The surface that the binder covered on RlpA, a probable endolytic peptidoglycan transglycosylase from bacteria, was made up of short stretches of strand, the loops around them and part of a helix. The binder was a helical miniprotein of 77 residues. All structures and binding effects described here were estimated by computation, and experiments would be required to confirm them.

Target sequence: MKKHKKIALTTFFALLLGIIPYSKAHKYAYATRPAPREAKMGVASWYSKESPGIKRTTANNEIFDDTSLTCAMWGVPFHQKLRITNLQNGRSIVVRVNDRGPHKRLVRKGRVVDLTKRAFASLGATKKGLIPVKVEFL

Starting binder sequence: QKFTEEDRKLLEDIASKLTSEEQKKAAQDMISKLSAEDGGISLSEYLRNPNAAAAPMMIRAFEIDPRFIKMLNRLSQ

Here is the predicted structure of the unmutated complex.
Amino acid sequence: MKKHKKIALTTFFALLLGIIPYSKAHKYAYATRPAPREAKMGVASWYSKESPGIKRTTANNEIFDDTSLTCAMWGVPFHQKLRITNLQNGRSIVVRVNDRGPHKRLVRKGRVVDLTKRAFASLGATKKGLIPVKVEFL
Amino acid sequence: QKFTEEDRKLLEDIASKLTSEEQKKAAQDMISKLSAEDGGISLSEYLRNPNAAAAPMMIRAFEIDPRFIKMLNRLSQ
């Protein structure tokens, strides 16, 4: 049950039982879904964990797999699904967040997300190390 | 959220700092299409068929001025 509908149903049951405040937590959970976050624009690249001395696990303790459709992004809960759109060609894919975002220096230059090699290539960006993207929260 | 005169000034300033003529033309094309007085197209509509140099222009613009990414995020809503 992922969709909304918190308002009328909660009030209806509370009226029938004569008690509204105590039941709100349960019914608000069904109705108080987070609003979609605003889309974010920025630069995407790909990354690897194959260099010597680099930890091969992602920030949520998965083994890094550059063939998976996953990504690294700051300020986003692990397992959040994102639609990433390449702004030059309109191609998009769905990825799952499983890692911390790009190095702070790159974030200051507009980097918003790092993708696995497979995810980055699927956006049609194999020759360039950077593409402009839109990030949508699913 | 609409393309504003402040947005035009920002994008013109960025264009003046681009070194590629193709990227300068892409920036001017974006200005022209987003700023038409009575019916500029949305950013979403522009991005359906952007200038061929739009991607490298935008990447460079993100580096030139951090206000550019804020402008695009605002216009994308």
């Amino acid at each position: 049950m992922k969709k909304h509908k918190k308002i009328a149903l909660t009030t209806f049951f509370a009226l029938l039982l004569g008690i509204i405040p105590y039941s709100k937590a349960h019914k608000y959970a069904y109705a108080t879904r987070p609003a979609p976050r605003e889309a974010k624009m920025g630069v995407a690249s790909w990354y690897s964990k194959e260099s010597p001395g680099i930890k091969r696990t992602t920030a949520n303790n998965e083994i890094f797999d550059d063939t998976s459709l996953t990504c690294a992004m700051w300020g986003v809960p692990f397992h959040q699904k994102l639609r990433i759109t390449n702004l030059q060609n309109g191609r998009s894919i769905v990825v799952r967040v499983n890692d911390r975002g790009p190095h702070k220096r790159l974030v200051r230059k507009g980097r918003v997300v790092d993708l696995t090699k497979r995810a980055f290539a699927s956006l049609g960006a194999t020759k360039k190390g950077l593409i402009p993207v839109k990030v949508e929260f699913l | 959220q609409k393309f504003t005169e402040e947005d035009r000034k920002l994008l013109e300033d960025i264009a003046s700092k681009l070194t590629s003529e193709e990227q300068k033309k892409a920036a001017q094309d974006m200005i022209s299409k987003l700023s038409a007085e009575d019916g500029g197209i949305s950013l979403s509509e522009y991005l359906r068929n952007p200038n061929a140099a739009a991607a490298p222009m935008m990447i460079r613009a993100f580096e030139i001025d951090p206000r550019f990414i804020k402008m695009l995020n605002r216009l994308s809503q």

In the starting model, L47 on binder helix 3 rested against target L87. Along helix 4, A55 lay against target Q88 and P132, M58 met P132, I59 covered L130, I131 and P132, and F62 sat over G42 and V43. On helix 5, I69, L72 and N73 gathered around target M41, and the terminal Q77 reached target E38. A script chose the changes, applying each set to the running best, which at first was the starting binder.

The first design, A55R, was predicted to be a far worse binder. Binder A55 had nestled against target Q88 and P132, with its backbone hydrogen-bonded to Q88, but the arginine variant could not be placed reliably on the target. Alanine lets a helix approach a surface closely, and a long, charged side chain may have prevented that approach. A55 was retained.

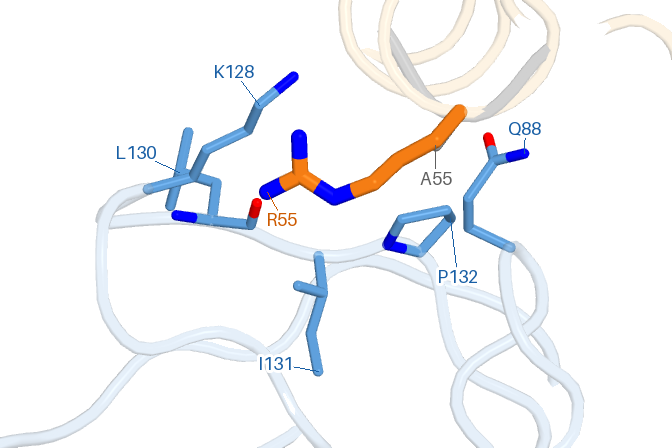
A55R overlaid on the earlier design's pose, with the old side chain in gray, the new one in orange and target Q88, K128, L130, I131 and P132 in blue. Here and below, any dashes link polar atoms that lie close in one sampled model; the text follows the consensus of the predictions, so the two can differ.

Under L72F, the computed affinity moved sharply downward. Binder L72 on helix 5 had leaned on target M41, and with phenylalanine there the model settled on no dependable binding mode. Both residues are hydrophobic, so shape was the likelier difficulty: a broad, rigid ring may not have fitted where an aliphatic chain had. The change was dropped.

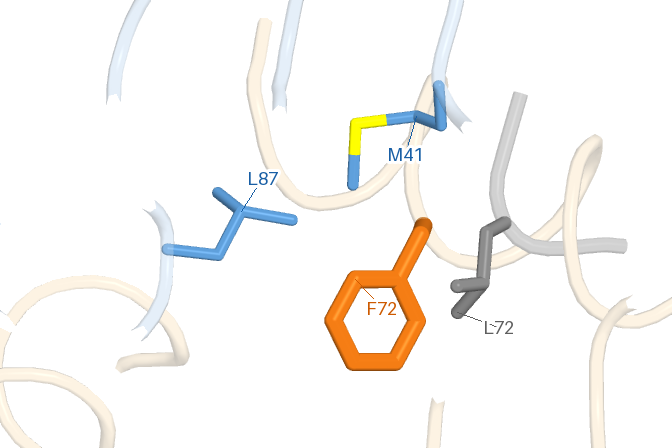
The L72F change beside target M41 and L87.

The Q77N variant was predicted to bind more strongly. At the binder's C terminus, Q77 had touched target E38 and formed a hydrogen bond with it. N77 stayed against E38 but bonded to the backbone of target A39 instead. Asparagine carries the same amide on a chain shorter by one methylene, and pairing this less mobile group with the main chain may have anchored the tail at a lower entropic cost. The Q77N design became the running best.

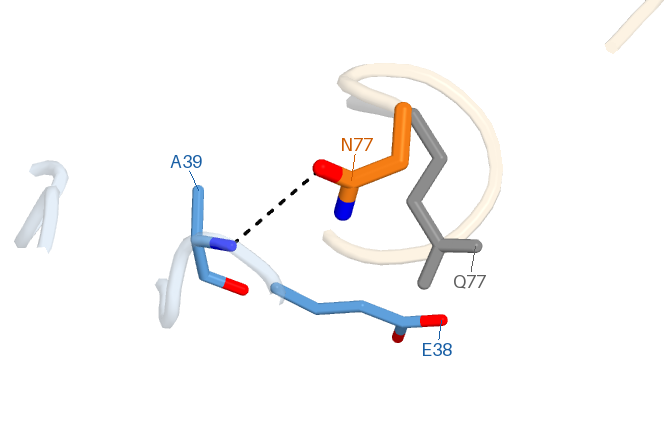
The Q77N change beside target E38 and A39.

Predicted affinity for the M58Q variant fell steeply. Binder M58 had lain against the ring of target P132, whereas the glutamine variant gave no trustworthy complex. Glutamine is close to methionine in length, but a proline ring offers its amide no hydrogen-bonding partner, which suggested that this contact needed a nonpolar side chain. M58 was kept.

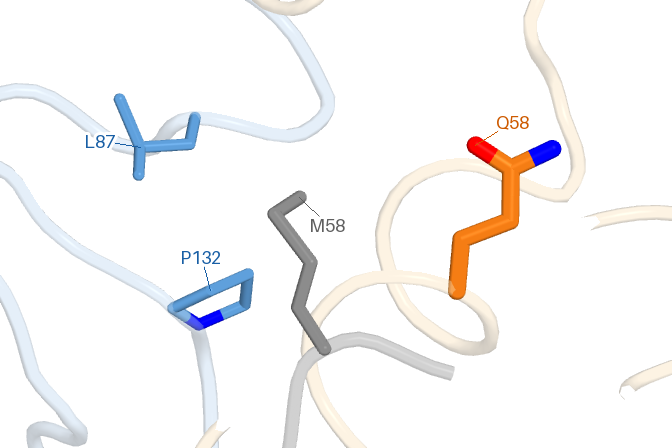
M58Q overlaid on the earlier design's pose, with target L87 and P132.

With N73A, the calculation indicated a much poorer binder. Binder N73 had contacted target K40 and M41 and hydrogen-bonded to the M41 backbone. After the change, the binder's position became uncertain. A methyl group cannot make that bond, so the change probably removed a tie between helix 5 and the target strand. The running best still carried Q77N alone.

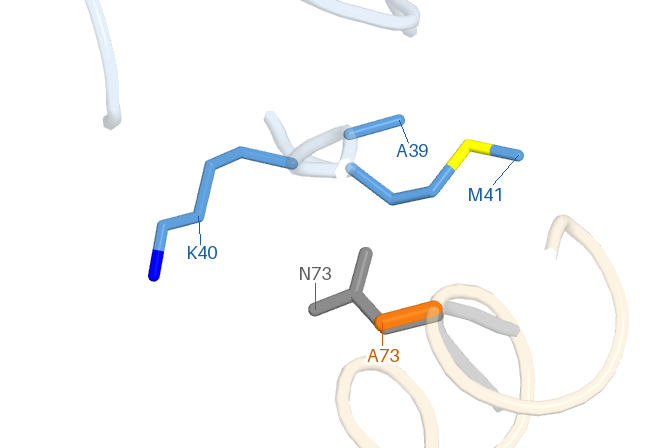
N73A overlaid on the earlier design's pose, with target A39, K40 and M41.

Under I69R, the modelled affinity moved upward. Binder I69 had only grazed target M41 and G110, while R69 lay properly against M41, although its positive charge came near that of target K40. Elsewhere, binder F62 gained contact with M41, and binder E63 formed a salt bridge with target K109. The long aliphatic stem of arginine can serve as a packing surface, and this fuller contact, together with the gains on helix 4, apparently outweighed any repulsion. I69R joined Q77N in the running best.

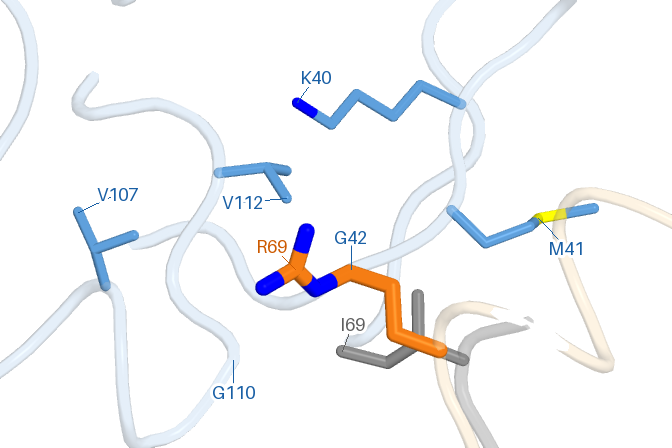
The I69R change among target K40, M41, G42, V107, G110 and V112.

The F62Y variant was expected to bind far less strongly. The ring of binder F62 had covered target M41, G42 and V43, and no reliable arrangement emerged with tyrosine. The only addition was a hydroxyl, which is costly to bury unless it is well aligned with a partner. In this sequence background it may have lacked that alignment, although there were no contacts from which to judge. The running best was unchanged.

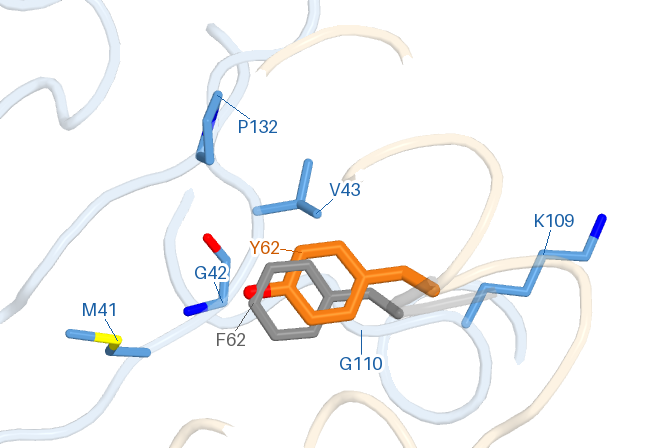
The F62Y change with target M41, G42, V43, K109, G110 and P132.

For the design combining A55S, F62Y and S76A, predicted affinity went down by a wide margin. Binder S55 still touched target Q88 but lacked alanine's backbone hydrogen bond to it and its contact with P132. Y62 lay over target G42 and V43 and hydrogen-bonded to the backbones of M41 and G42, while A76 met M41 as S76 had. Binder M58 also parted from target L87, and E63 lost both its contact and its salt bridge with K109. The new bonds evidently did not make up for the losses along helix 4, but no single change could be blamed. None was carried forward.

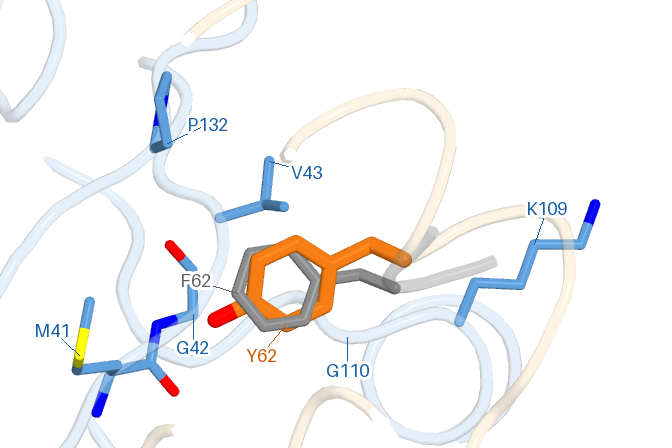
F62Y in the design that also carried A55S and S76A, with target residues including M41, G42 and V43.

The A55E design was computed to be a much weaker binder. Alanine's close fit against target Q88 and P132 gave way to a complex that could not be modelled with confidence. Since a negative side chain fared as poorly here as a positive one, bulk or the burial of a charge seemed a better explanation than the sign of that charge. Alanine stayed in place.

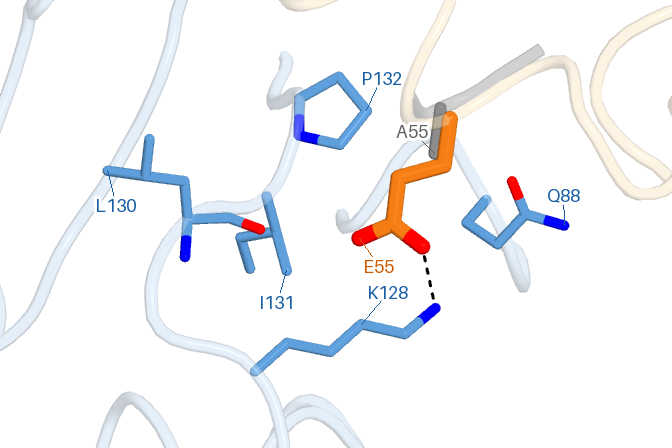
The A55E change near target Q88, K128, L130, I131 and P132.

Under A55Y, the predicted affinity dropped markedly. Binder Y55 still contacted target Q88 and P132 and also reached L87, hydrogen-bonding to its backbone, but alanine's backbone bond to Q88 was gone. Binder L43 and I59 gained contacts with target M41 and V43, respectively, while M58 came away from both L87 and P132. The large ring appeared to have made its own contacts by displacing a useful neighbor, and the change was discarded.

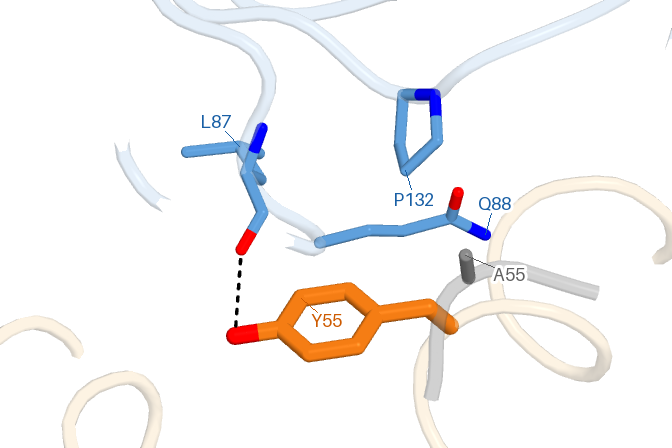
The A55Y change beside target L87, Q88 and P132.

The E63D variant was predicted to bind about as strongly as the running best. Binder E63 had formed a salt bridge with target K109, and the shorter D63 touched the lysine without pairing with it. The bridge therefore seemed to contribute little, as is common where water competes for charged groups. With no clear gain, E63 was retained.

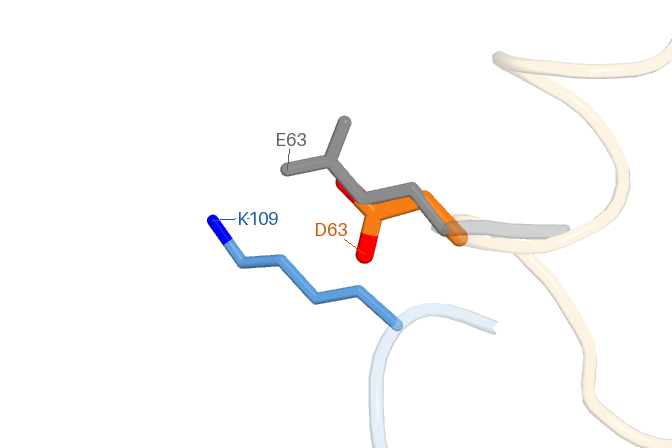
The E63D change beside target K109.

Computed affinity for the F62L variant declined greatly. Binder F62 had spanned target M41, G42 and V43, and with leucine the binder found no well-defined placement. Glycine has no side chain and leaves the main chain open to a flat ring, a fit that branched leucine may have been unable to reproduce despite being hydrophobic. The change was not adopted.

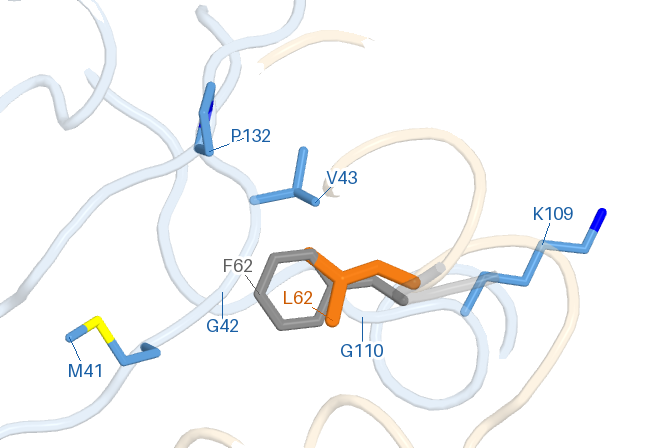
The F62L change with target residues including M41, G42 and V43.

F62A gave what was predicted to be a far weaker binder. Alanine removed the ring that had covered target M41, G42 and V43, and no convincing complex remained. Taken with the leucine result, this suggested that binder position 62 needed the area of an aromatic side chain. The running best stood.

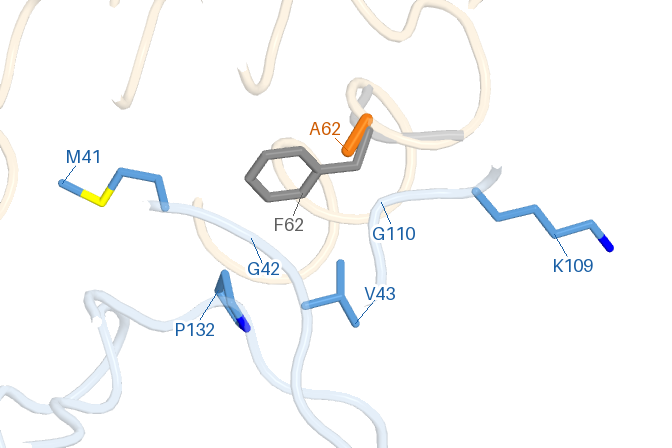
F62A overlaid on the earlier design's pose, with target residues including M41, G42 and V43.

Under L43I, A52F and E63Q together, the modelled affinity moved downward. Binder L43 and A52 had only brushed target M41 and Q88, respectively, and neither replacement made lasting contact with the target. The neutral Q63 gave up the salt bridge and made only glancing contact with target K109 and L130. The backbone hydrogen bond from binder A55 to target Q88 also disappeared. The effects of the changes could not be separated, though E63D had suggested that losing the salt bridge would not alone account for the decline. All three were set aside.

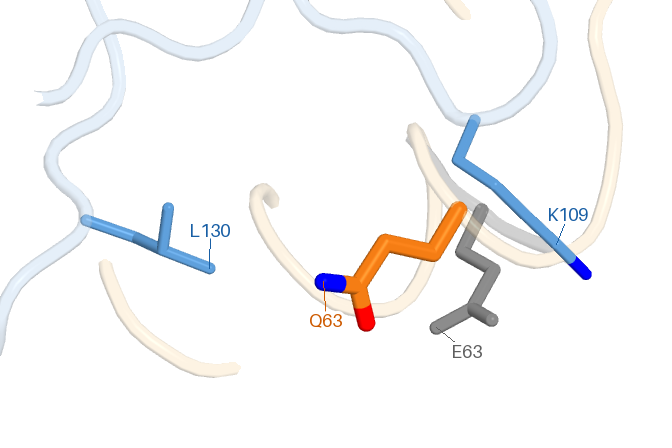
E63Q in the design that also carried L43I and A52F, with target K109 and L130.

The A55Q variant was expected to bind less strongly. Binder Q55 preserved alanine's backbone bond to target Q88 and its contacts with Q88 and P132. It also reached I131 and hydrogen-bonded to the L130 backbone, while binder I59 gained contact with target V43. These contacts did not explain the decline, which may have reflected the cost of confining a larger polar chain in a narrow space. A55 was again kept.

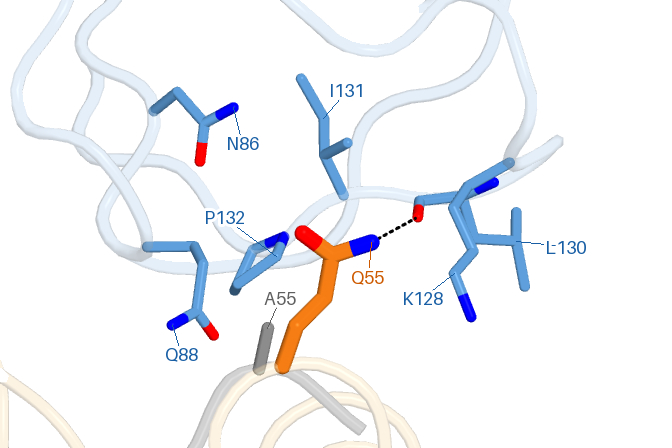
The A55Q change among target N86, Q88, K128, L130, I131 and P132.

Predicted affinity for the design combining R48K, F62Y and L72M went up. Binder position 48 on helix 3 had no persistent contact with the target as either arginine or lysine, and M72 rested on target M41 as leucine had. Y62 stayed over target G42 and V43, exchanged contact with M41 for G110, and hydrogen-bonded to the G42 backbone. Binder R69 now lay against G110 and bonded to the backbones of target V107 and G110. Meanwhile, binder M58 left target L87, and E63 lost its contact and salt bridge with K109. Because F62Y alone had fared so poorly, the gain depended on one or both accompanying changes. A flexible methionine might have let Y62 and R69 settle against the target main chain, but no variant isolated that effect. All three changes entered the running best.

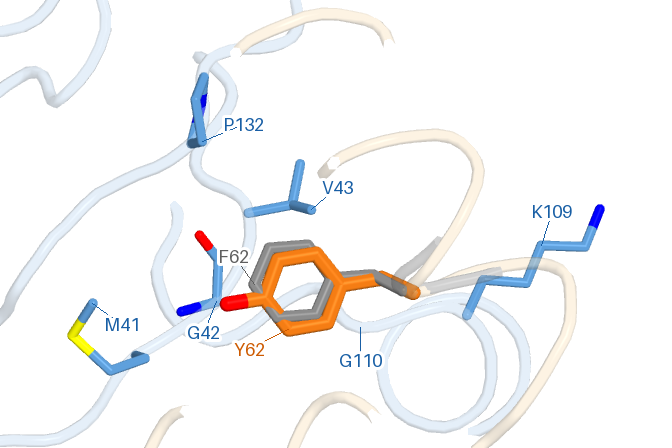
F62Y in the design that also carried R48K and L72M, with target residues including M41, G42, V43 and G110.

The design with A55K, Y62V and R69E was computed to be a far poorer binder. Beforehand, binder A55 had fitted against target Q88 and P132, Y62 had bonded to G42 while covering G42, V43 and G110, and R69 had bonded to the backbones of V107, G110 and R111. Afterward, the binder could not be positioned reliably. Lysine added bulk, valine removed the ring and its hydroxyl, and glutamate could not donate hydrogen bonds to backbone carbonyls as arginine can. Any of these could have contributed, and none was kept.

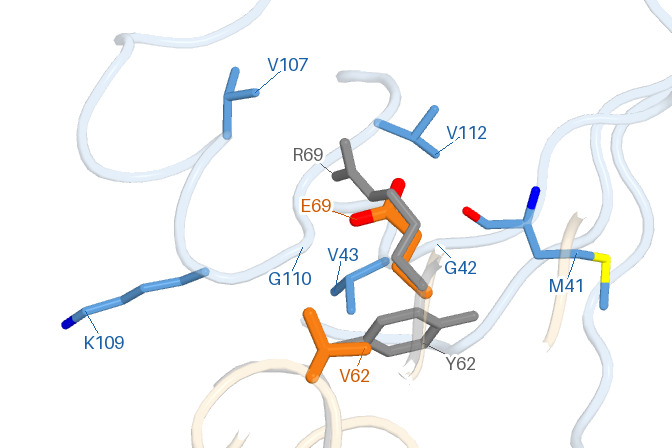
R69E and Y62V overlaid on the earlier design's pose, with target M41, G42, V43, V107, K109, G110 and V112.

The best design overall carried R48K, F62Y, I69R, L72M and Q77N. It was predicted to bind far better than the starting binder, and its interface was modelled with confidence.

Final binder sequence: QKFTEEDRKLLEDIASKLTSEEQKKAAQDMISKLSAEDGGISLSEYLKNPNAAAAPMMIRAYEIDPRFRKMMNRLSN

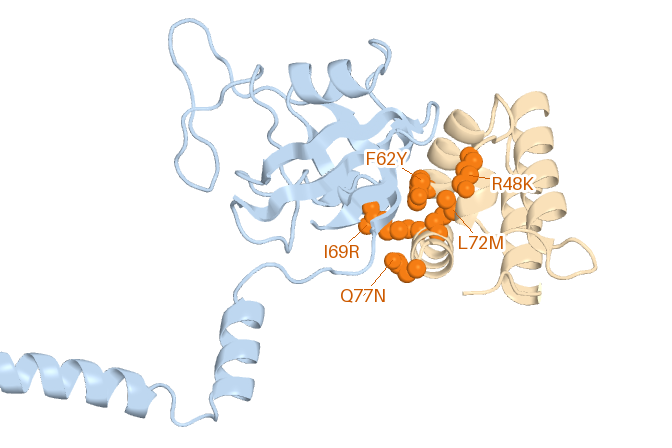
The whole final complex, with the target in pale blue, the binder in pale orange and the side chains that differ from the start as orange spheres.

On this target, the predictions favored close nonpolar packing combined with hydrogen bonds to the exposed main chain. Around target Q88 and P132, they preferred a small alanine at binder position 55 and a nonpolar methionine at 58. Binder L47 and I59 supplied further hydrophobic contact, on target L87 and on L130 to P132, but were never varied. Over target G42 and V43, position 62 called for an aromatic ring, with tyrosine favored only alongside K48 and M72. The preferred polar anchors were arginine at 69, reaching the backbones of target V107, G110 and R111, and asparagines at 73 and 77, bonded to the backbones of M41 and A39. Against target M41, position 72 suited leucine or methionine. The predictions weighed against larger side chains at 55 even when they added contacts, and against a polar amide at 58, a nonaromatic residue at 62, a rigid ring at 72 and removal of the amide at 73. They placed little value on the salt bridge from binder position 63 to target K109, which the best design did without.